The target was cytochrome b-c1 complex subunit 7 from Fungi incertae sedis.

Target sequence: MSLANYIKSSSFLKKIFVPLGNAYANAAGYRKLGLRYDDIIAEESDVVREALRRLSEKEAYDRAYRLRVAMQCSLSHTELPKEKWTKPEDDIRYLQPIIDEVEREVAERAHFDSLKPTRN

Starting minibinder sequence: SPPTFTVVFPFPDPDDAPARRFARLVYRQVRRTAAADPDIDSVEVRFRIRREGDDTYLTVTIVYN

The predicted pose of the binder on its target:
Amino acid sequence: MSLANYIKSSSFLKKIFVPLGNAYANAAGYRKLGLRYDDIIAEESDVVREALRRLSEKEAYDRAYRLRVAMQCSLSHTELPKEKWTKPEDDIRYLQPIIDEVEREVAERAHFDSLKPTRN
Amino acid sequence: SPPTFTVVFPFPDPDDAPARRFARLVYRQVRRTAAADPDIDSVEVRFRIRREGDDTYLTVTIVYN
């Protein structure tokens, strides 16, 4: 279960974590490495892996490029020049909508299977 | 047993200072939000920091009511 979906389902947790989004971005410093928030989502779930498979060739290439640049910065213990930092308006949630769609498909399939309209 | 929520925040930095700073912000926000919510009787927040390679992971555990 992704962090974003869990937060969406609880108003108490939303009140805690939604206001902290920019503070997390600043503290984690991923924008200073040219990364987007969606670049660092853990790839351990089947949903996230499927969402990644659905990226266009361009989106997948651009993601791989951003990850390569960030790795180079980490290895040399540097940050990008400030003009190359990810701007907030460029921190596009490109993967989250696909994750949400995959989750809807999984939920729809589970609901359909629970109805048992024609089986046994 | 009371509801428990656990979330992990990745920090692409082997130094845990950024994770510690964010944890303090989370702590303040949890306390503020719980104090403003009459349906919340009690809240406890716990932090665990672990390092893996070049990354640091902050685990936040919130137990409430």

All structures and effects on binding below are computed predictions, presumably reasonable but never measured.

The first variant, P12->I + D37->L, was predicted to bind more tightly than the starting design. Binder loop residue P12 had rested on target A28 and L33; I12 lay against Y30 and L33 and formed a backbone-to-backbone hydrogen bond with A28, possibly using the amide hydrogen that proline lacks. In another loop, D37 had only grazed target F12, whereas L37 covered F12 and K15. Either edit could have helped, and the variant became the parent for further edits.

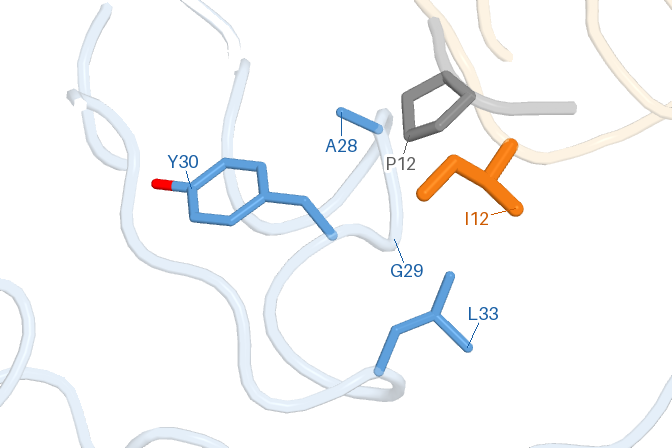
P12->I beside target A28, G29, Y30 and L33, with the old side chain gray, the new one orange and target residues blue. Each close-up shows one of several predicted models, with close polar atoms joined by dashes; a bond that most other predictions lack is treated as absent in the text.

With F11->W + D39->G + I40->G, computed binding went down sharply. On the binder's first strand, W11 kept the contacts of F11 with target Y24, A27 and A28. The loop glycines, however, gave up a backbone hydrogen bond to target K8 and packing against F12. Lost side chains and a looser loop may explain the drop, although the bulkier tryptophan could have contributed.

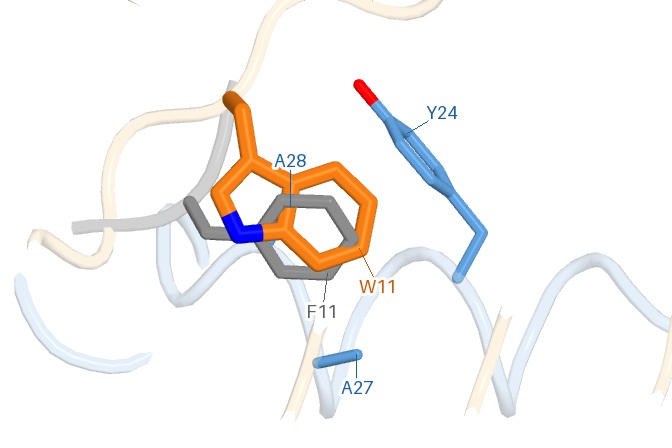
F11->W with target Y24, A27 and A28.

P14->Q + Q29->R was predicted to destabilize the complex greatly. Binder loop residue P14 had no lasting target contact, while Q29, on the helix, had hydrogen-bonded to the backbone of target K15 and leaned on I16 and L20. The variant could not be placed reliably, so its contacts offered no explanation.

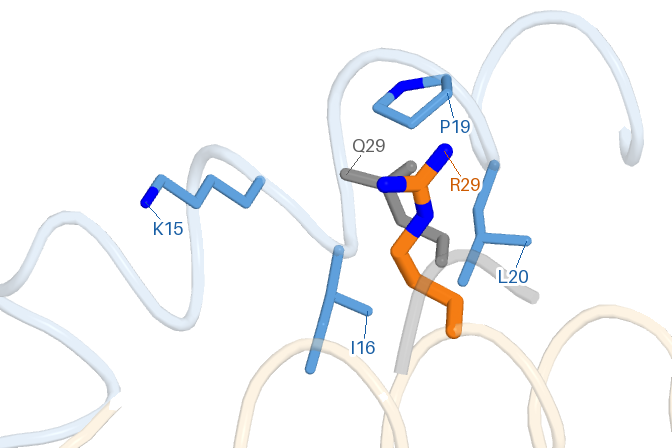
Q29->R with target K15, I16, P19 and L20.

The variant L25->Y + Q29->Y was predicted to bind far more weakly. Binder L25 had skimmed target L20 and A23, one helical turn from Q29 and its hydrogen bond. Two large rings may have crowded this face of the helix, but no dependable binding position emerged to confirm it.

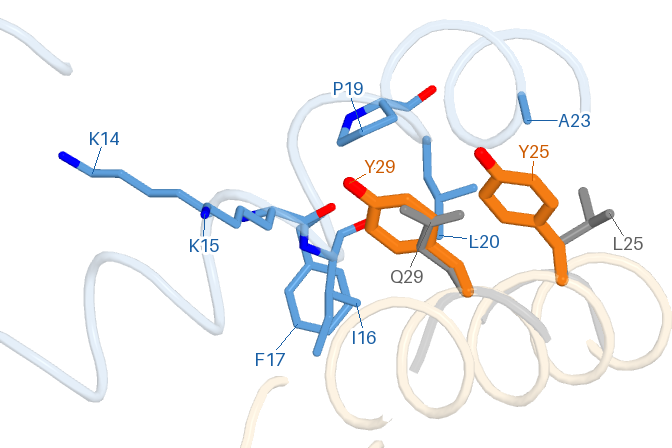
L25->Y + Q29->Y laid onto the parent's pose, with target K14, K15, I16, F17, P19, L20 and A23.

Computed binding went down with P3->I + L37->D. Near the binder's N terminus, P3 had brushed target S9, and I3 settled against S9 and L13. Restoring aspartate at 37 removed the leucine's contacts with target F12 and K15. The first strand also changed partners, with binder V8 replacing P10 in the backbone hydrogen bond to target Y24. Either disturbance might have outweighed the added packing.

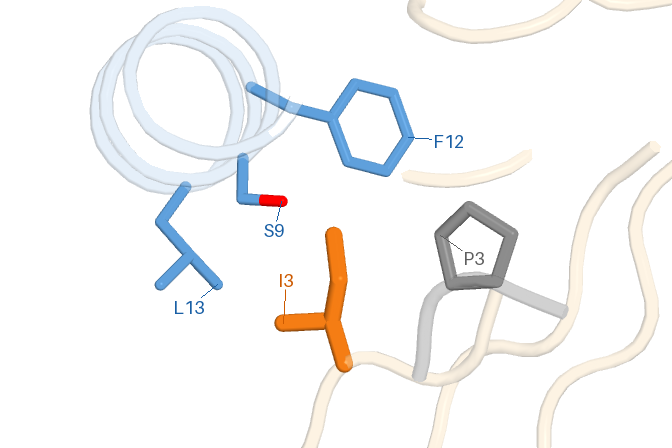
P3->I with target S9, F12 and L13, the parent laid onto the variant's pose.

R21->L + V30->F was predicted to destabilize the complex severely. On the binder helix, R21 had hardly reached target A27, and V30 had sat against I16. The variant's placement was uncertain; phenylalanine may have been too large for the valine's space, but that edit was not tested alone.

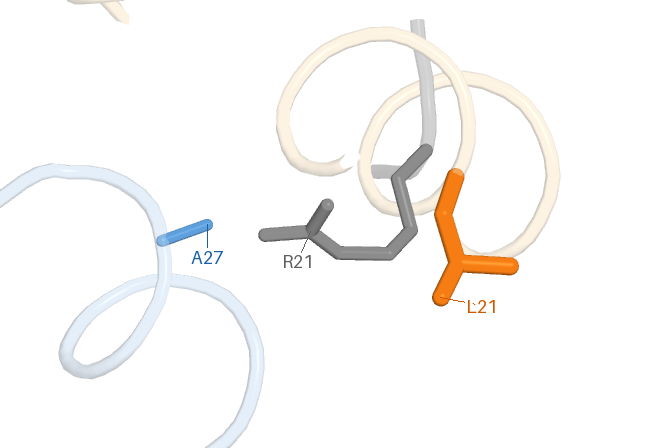
R21->L laid onto the parent's pose, with target A27.

For F11->H + I40->F, computed binding fell steeply. Binder F11 had covered target Y24, A27 and A28, and loop residue I40 had met target F12. No trustworthy arrangement was obtained. A more polar ring at 11 and a bulkier group at 40 could each have upset a hydrophobic contact.

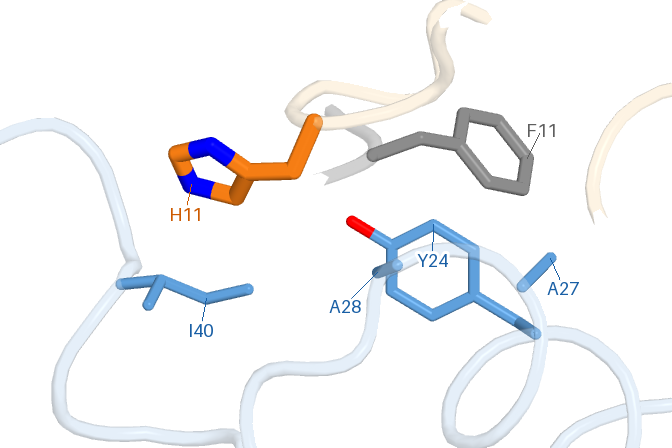
F11->H with target Y24, A27, A28 and I40.

The variant F5->W + T33->M was expected to bind much more weakly. Binder F5, on the first strand, had lain against target L13 and F17, and helix residue T33 against F12, K15 and I16. Both edits enlarged residues already in contact, suggesting crowding, though the modelled complex was too uncertain to show it.

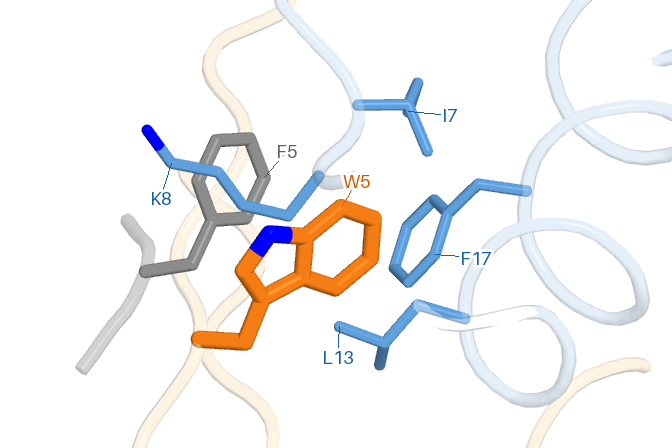
F5->W with target I7, K8, L13 and F17.

F5->D + N65->E sent computed binding far down. Binder D5 hydrogen-bonded to target S9 and still touched L13, but no longer reached F17, and the backbone bond between binder I12 and target A28 disappeared. Position 65, at the binder's C terminus, had no steady contact before or after. Putting a charge in place of a ring on a hydrophobic patch was therefore the likelier cause.

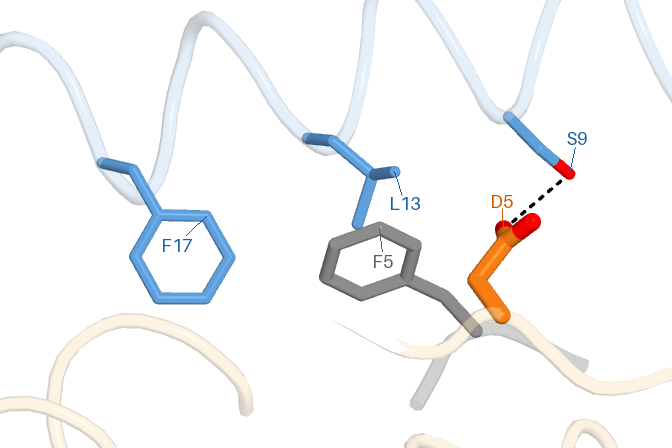
F5->D with target S9, L13 and F17.

F11->I + D54->N was predicted to destabilize the complex. Binder I11 retained target A28 but lost Y24 and A27, suggesting that a short branched side chain could not span the surface the ring had covered. The loop edit at 54 removed only a faint contact with target S74.

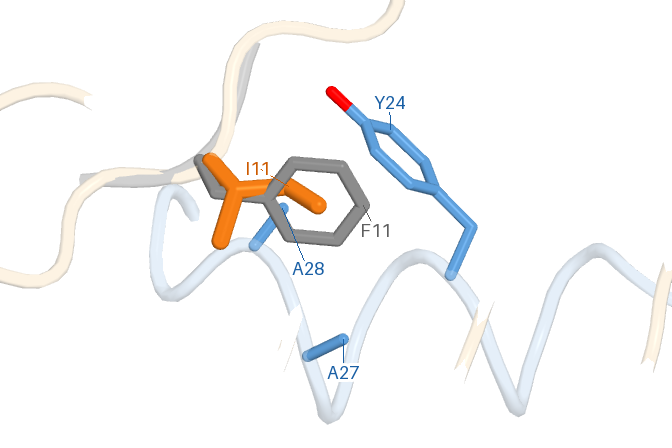
F11->I with target Y24, A27 and A28.

With D13->N + P14->Q, computed binding went up. Neither binder loop residue had engaged the target steadily; now N13 lightly touched target L33, S74 and T78, and Q14 rested on G29. Removing a charge or releasing the proline's constraint may have let the loop approach. P14->Q had fared very differently alongside Q29->R, so its companion edit evidently mattered. This variant became the parent.

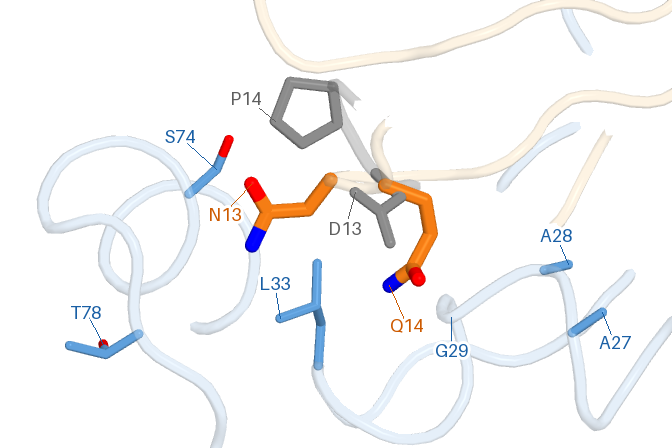
D13->N + P14->Q with target A27, A28, G29, L33, S74 and T78, the earlier binder laid onto the variant's pose.

P3->S + N13->Y + V26->W was predicted to bind far more weakly than this parent. Binder P3 and N13 had made only glancing contacts, whereas helix residue V26 had nestled against target F17 and L20. Tryptophan may have overfilled that site, but the variant had no reliable placement and the edits could not be separated.

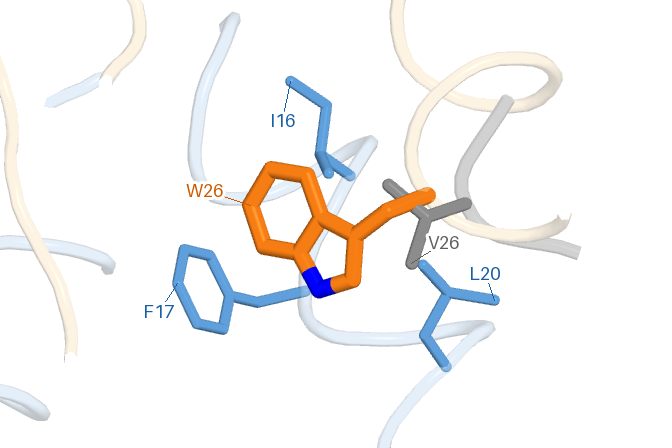
V26->W with target I16, F17 and L20.

Computed binding dropped greatly with P3->I + Q14->G. Binder I3 reached target L13, G14 lost the contact with G29, and the binder shifted on the target. The backbone hydrogen bond to target Y24 again passed from binder P10 to V8, and binder F11 lost Y24. Both variants containing P3->I showed this rearrangement, hinting that isoleucine there pulled the strand out of position.

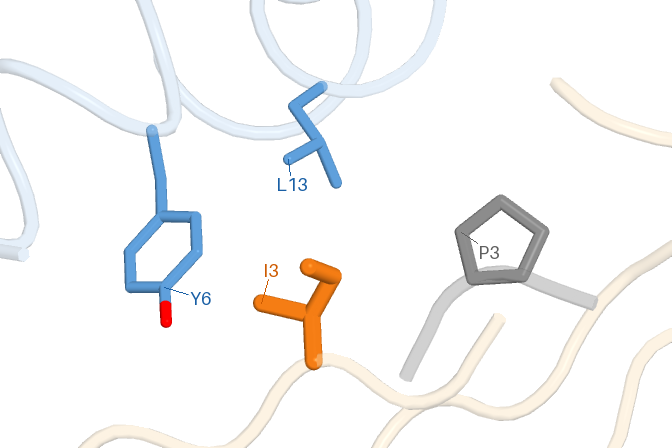
P3->I with target Y6 and L13, the parent laid onto the variant's pose.

P18->Y + Q29->V was predicted to destabilize the complex strongly. On the binder helix, Y18 met target A27 as proline had. V29 kept target I16 and L20 but, lacking a polar side chain, lost the hydrogen bond to the K15 backbone. Binder V26 also lost target F17, and binder V43 lost target F12.

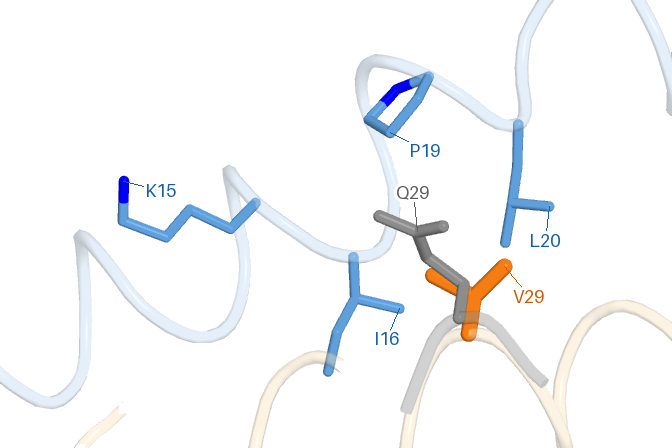
Q29->V with target K15, I16, P19 and L20.

P18->Y + Q29->M was predicted to bind more weakly than the parent, by a smaller margin. Binder M29 also lacked the hydrogen bond, but reached target P19 as well as I16 and L20. Since both variants shared Y18, the comparison favored a long, flexible side chain at 29 over a short branched one. The tyrosine's own effect remained unknown.

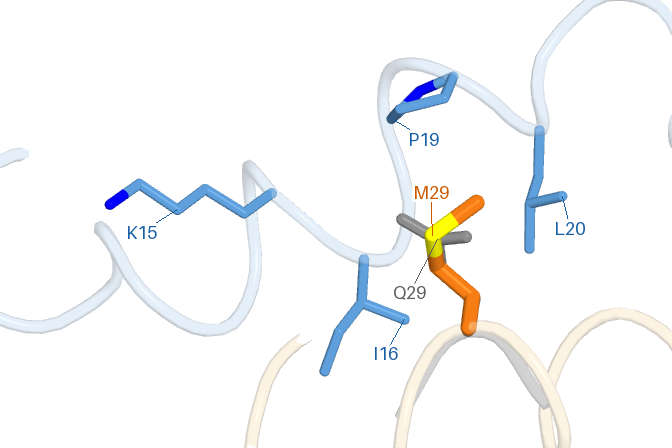
Q29->M with target K15, I16, P19 and L20.

F22->M + D54->A left computed binding about unchanged. On the binder helix, M22 held target A23 and Y24 but gave up L20, while A54 lost marginal contacts with target S74 and H77. Methionine apparently supplied enough hydrophobic surface to stand in for the ring. The parent was retained.

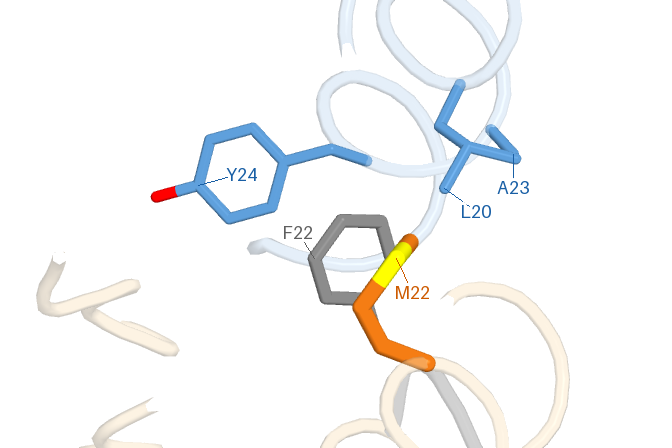
F22->M with target L20, A23 and Y24.

D15->S + V26->I + Q29->R was predicted to stabilize the complex. Binder I26 kept target F17 and L20 with a slightly larger side chain. R29 preserved the hydrogen bond to the target K15 backbone and added P19 to I16 and L20, combining methionine's reach with a hydrogen-bond donor. Loop position 15 had no steady contact in either form. No single edit could be credited, and the contacts did not explain why Q14 and R29 were compatible here after faring so poorly together earlier. All three edits were carried forward.

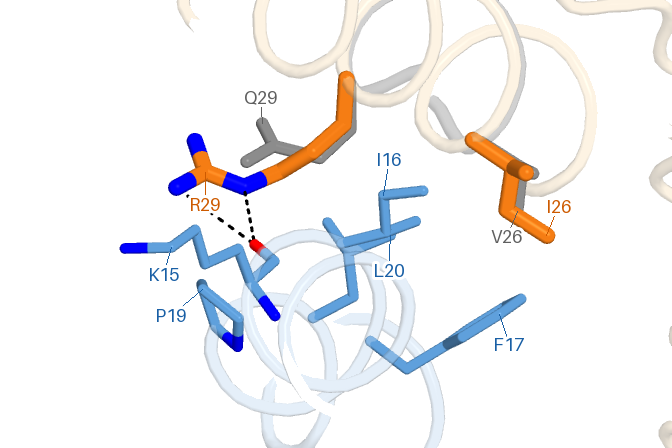
V26->I + Q29->R with target K15, I16, F17, P19 and L20.

The variant P3->E + V30->A + S42->D was predicted to bind about as tightly as the new parent. Binder E3 gained a hydrogen bond to target Y6, the smaller A30 still touched I16, and position 42 on the second strand stayed out of contact. Binder V7 gained target F17 while binder P18 lost A27. Small gains and losses may have cancelled, and the edits were not kept.

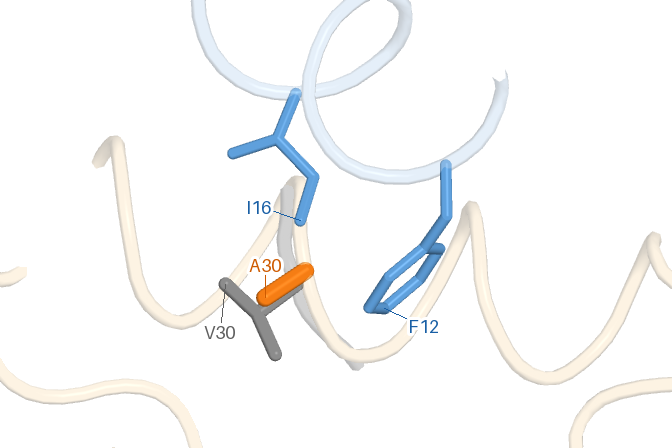
V30->A with target F12 and I16.

With F11->Y + D54->A, computed binding went down. Binder Y11 retained target Y24, A27 and A28, but binder P18 lost A27 and binder F22 lost A23, perhaps because the added hydroxyl nudged the helix. A54 also removed a hydrogen bond that D54 made to target H77 in this parent, so either edit could have been responsible.

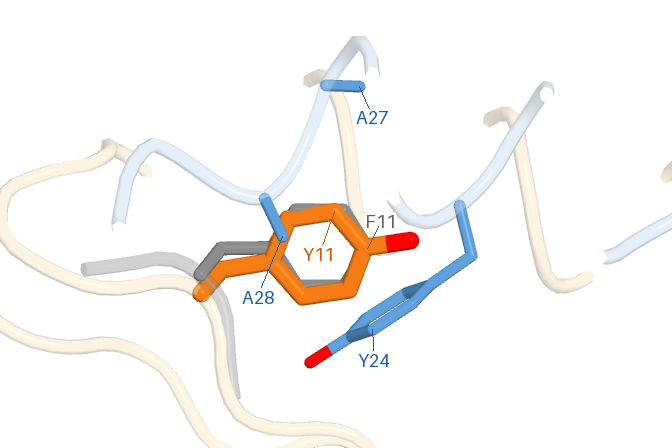
F11->Y with target Y24, A27 and A28.

The best design overall carried P12->I + D13->N + P14->Q + D15->S + V26->I + Q29->R + D37->L. It was predicted to bind far more tightly than the starting design, with a confidently modelled interface.

Final sequence: SPPTFTVVFPFINQSDAPARRFARLIYRRVRRTAAALPDIDSVEVRFRIRREGDDTYLTVTIVYN

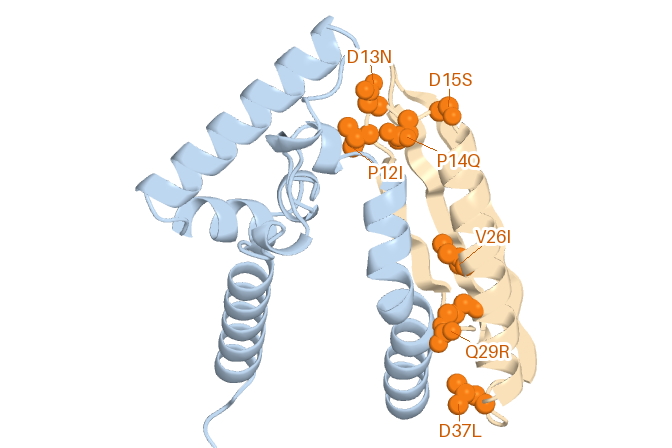
The whole final complex, with the target pale blue, the binder pale orange and side chains that differ from the start as orange spheres.

The predictions favored a binder that covered the target's hydrophobic helical surface from F12 to A28. On the first strand, this meant phenylalanines at binder positions 5, 9 and 11, together with backbone hydrogen bonds from P10 to target Y24 and from I12 to target A28. On the helix, it meant phenylalanine or methionine at 22, a medium aliphatic residue at 26, compact residues at 30 and 33, and a long hydrogen-bond donor at 29 that could reach the target K15 backbone. Binder A34, L37, I40, V43 and Y64 surrounded target F12 with nonpolar surface, while polar Q14 and D54 met target G29 and H77.

The predictions disfavored variants with large aromatics at binder positions 25, 26, 29 or 30, replacements of F5 or F11, isoleucine at 3, aspartate at 37, or glycines in the contacting loops. Because every variant combined edits, these cautions applied more firmly to the combinations than to any one residue.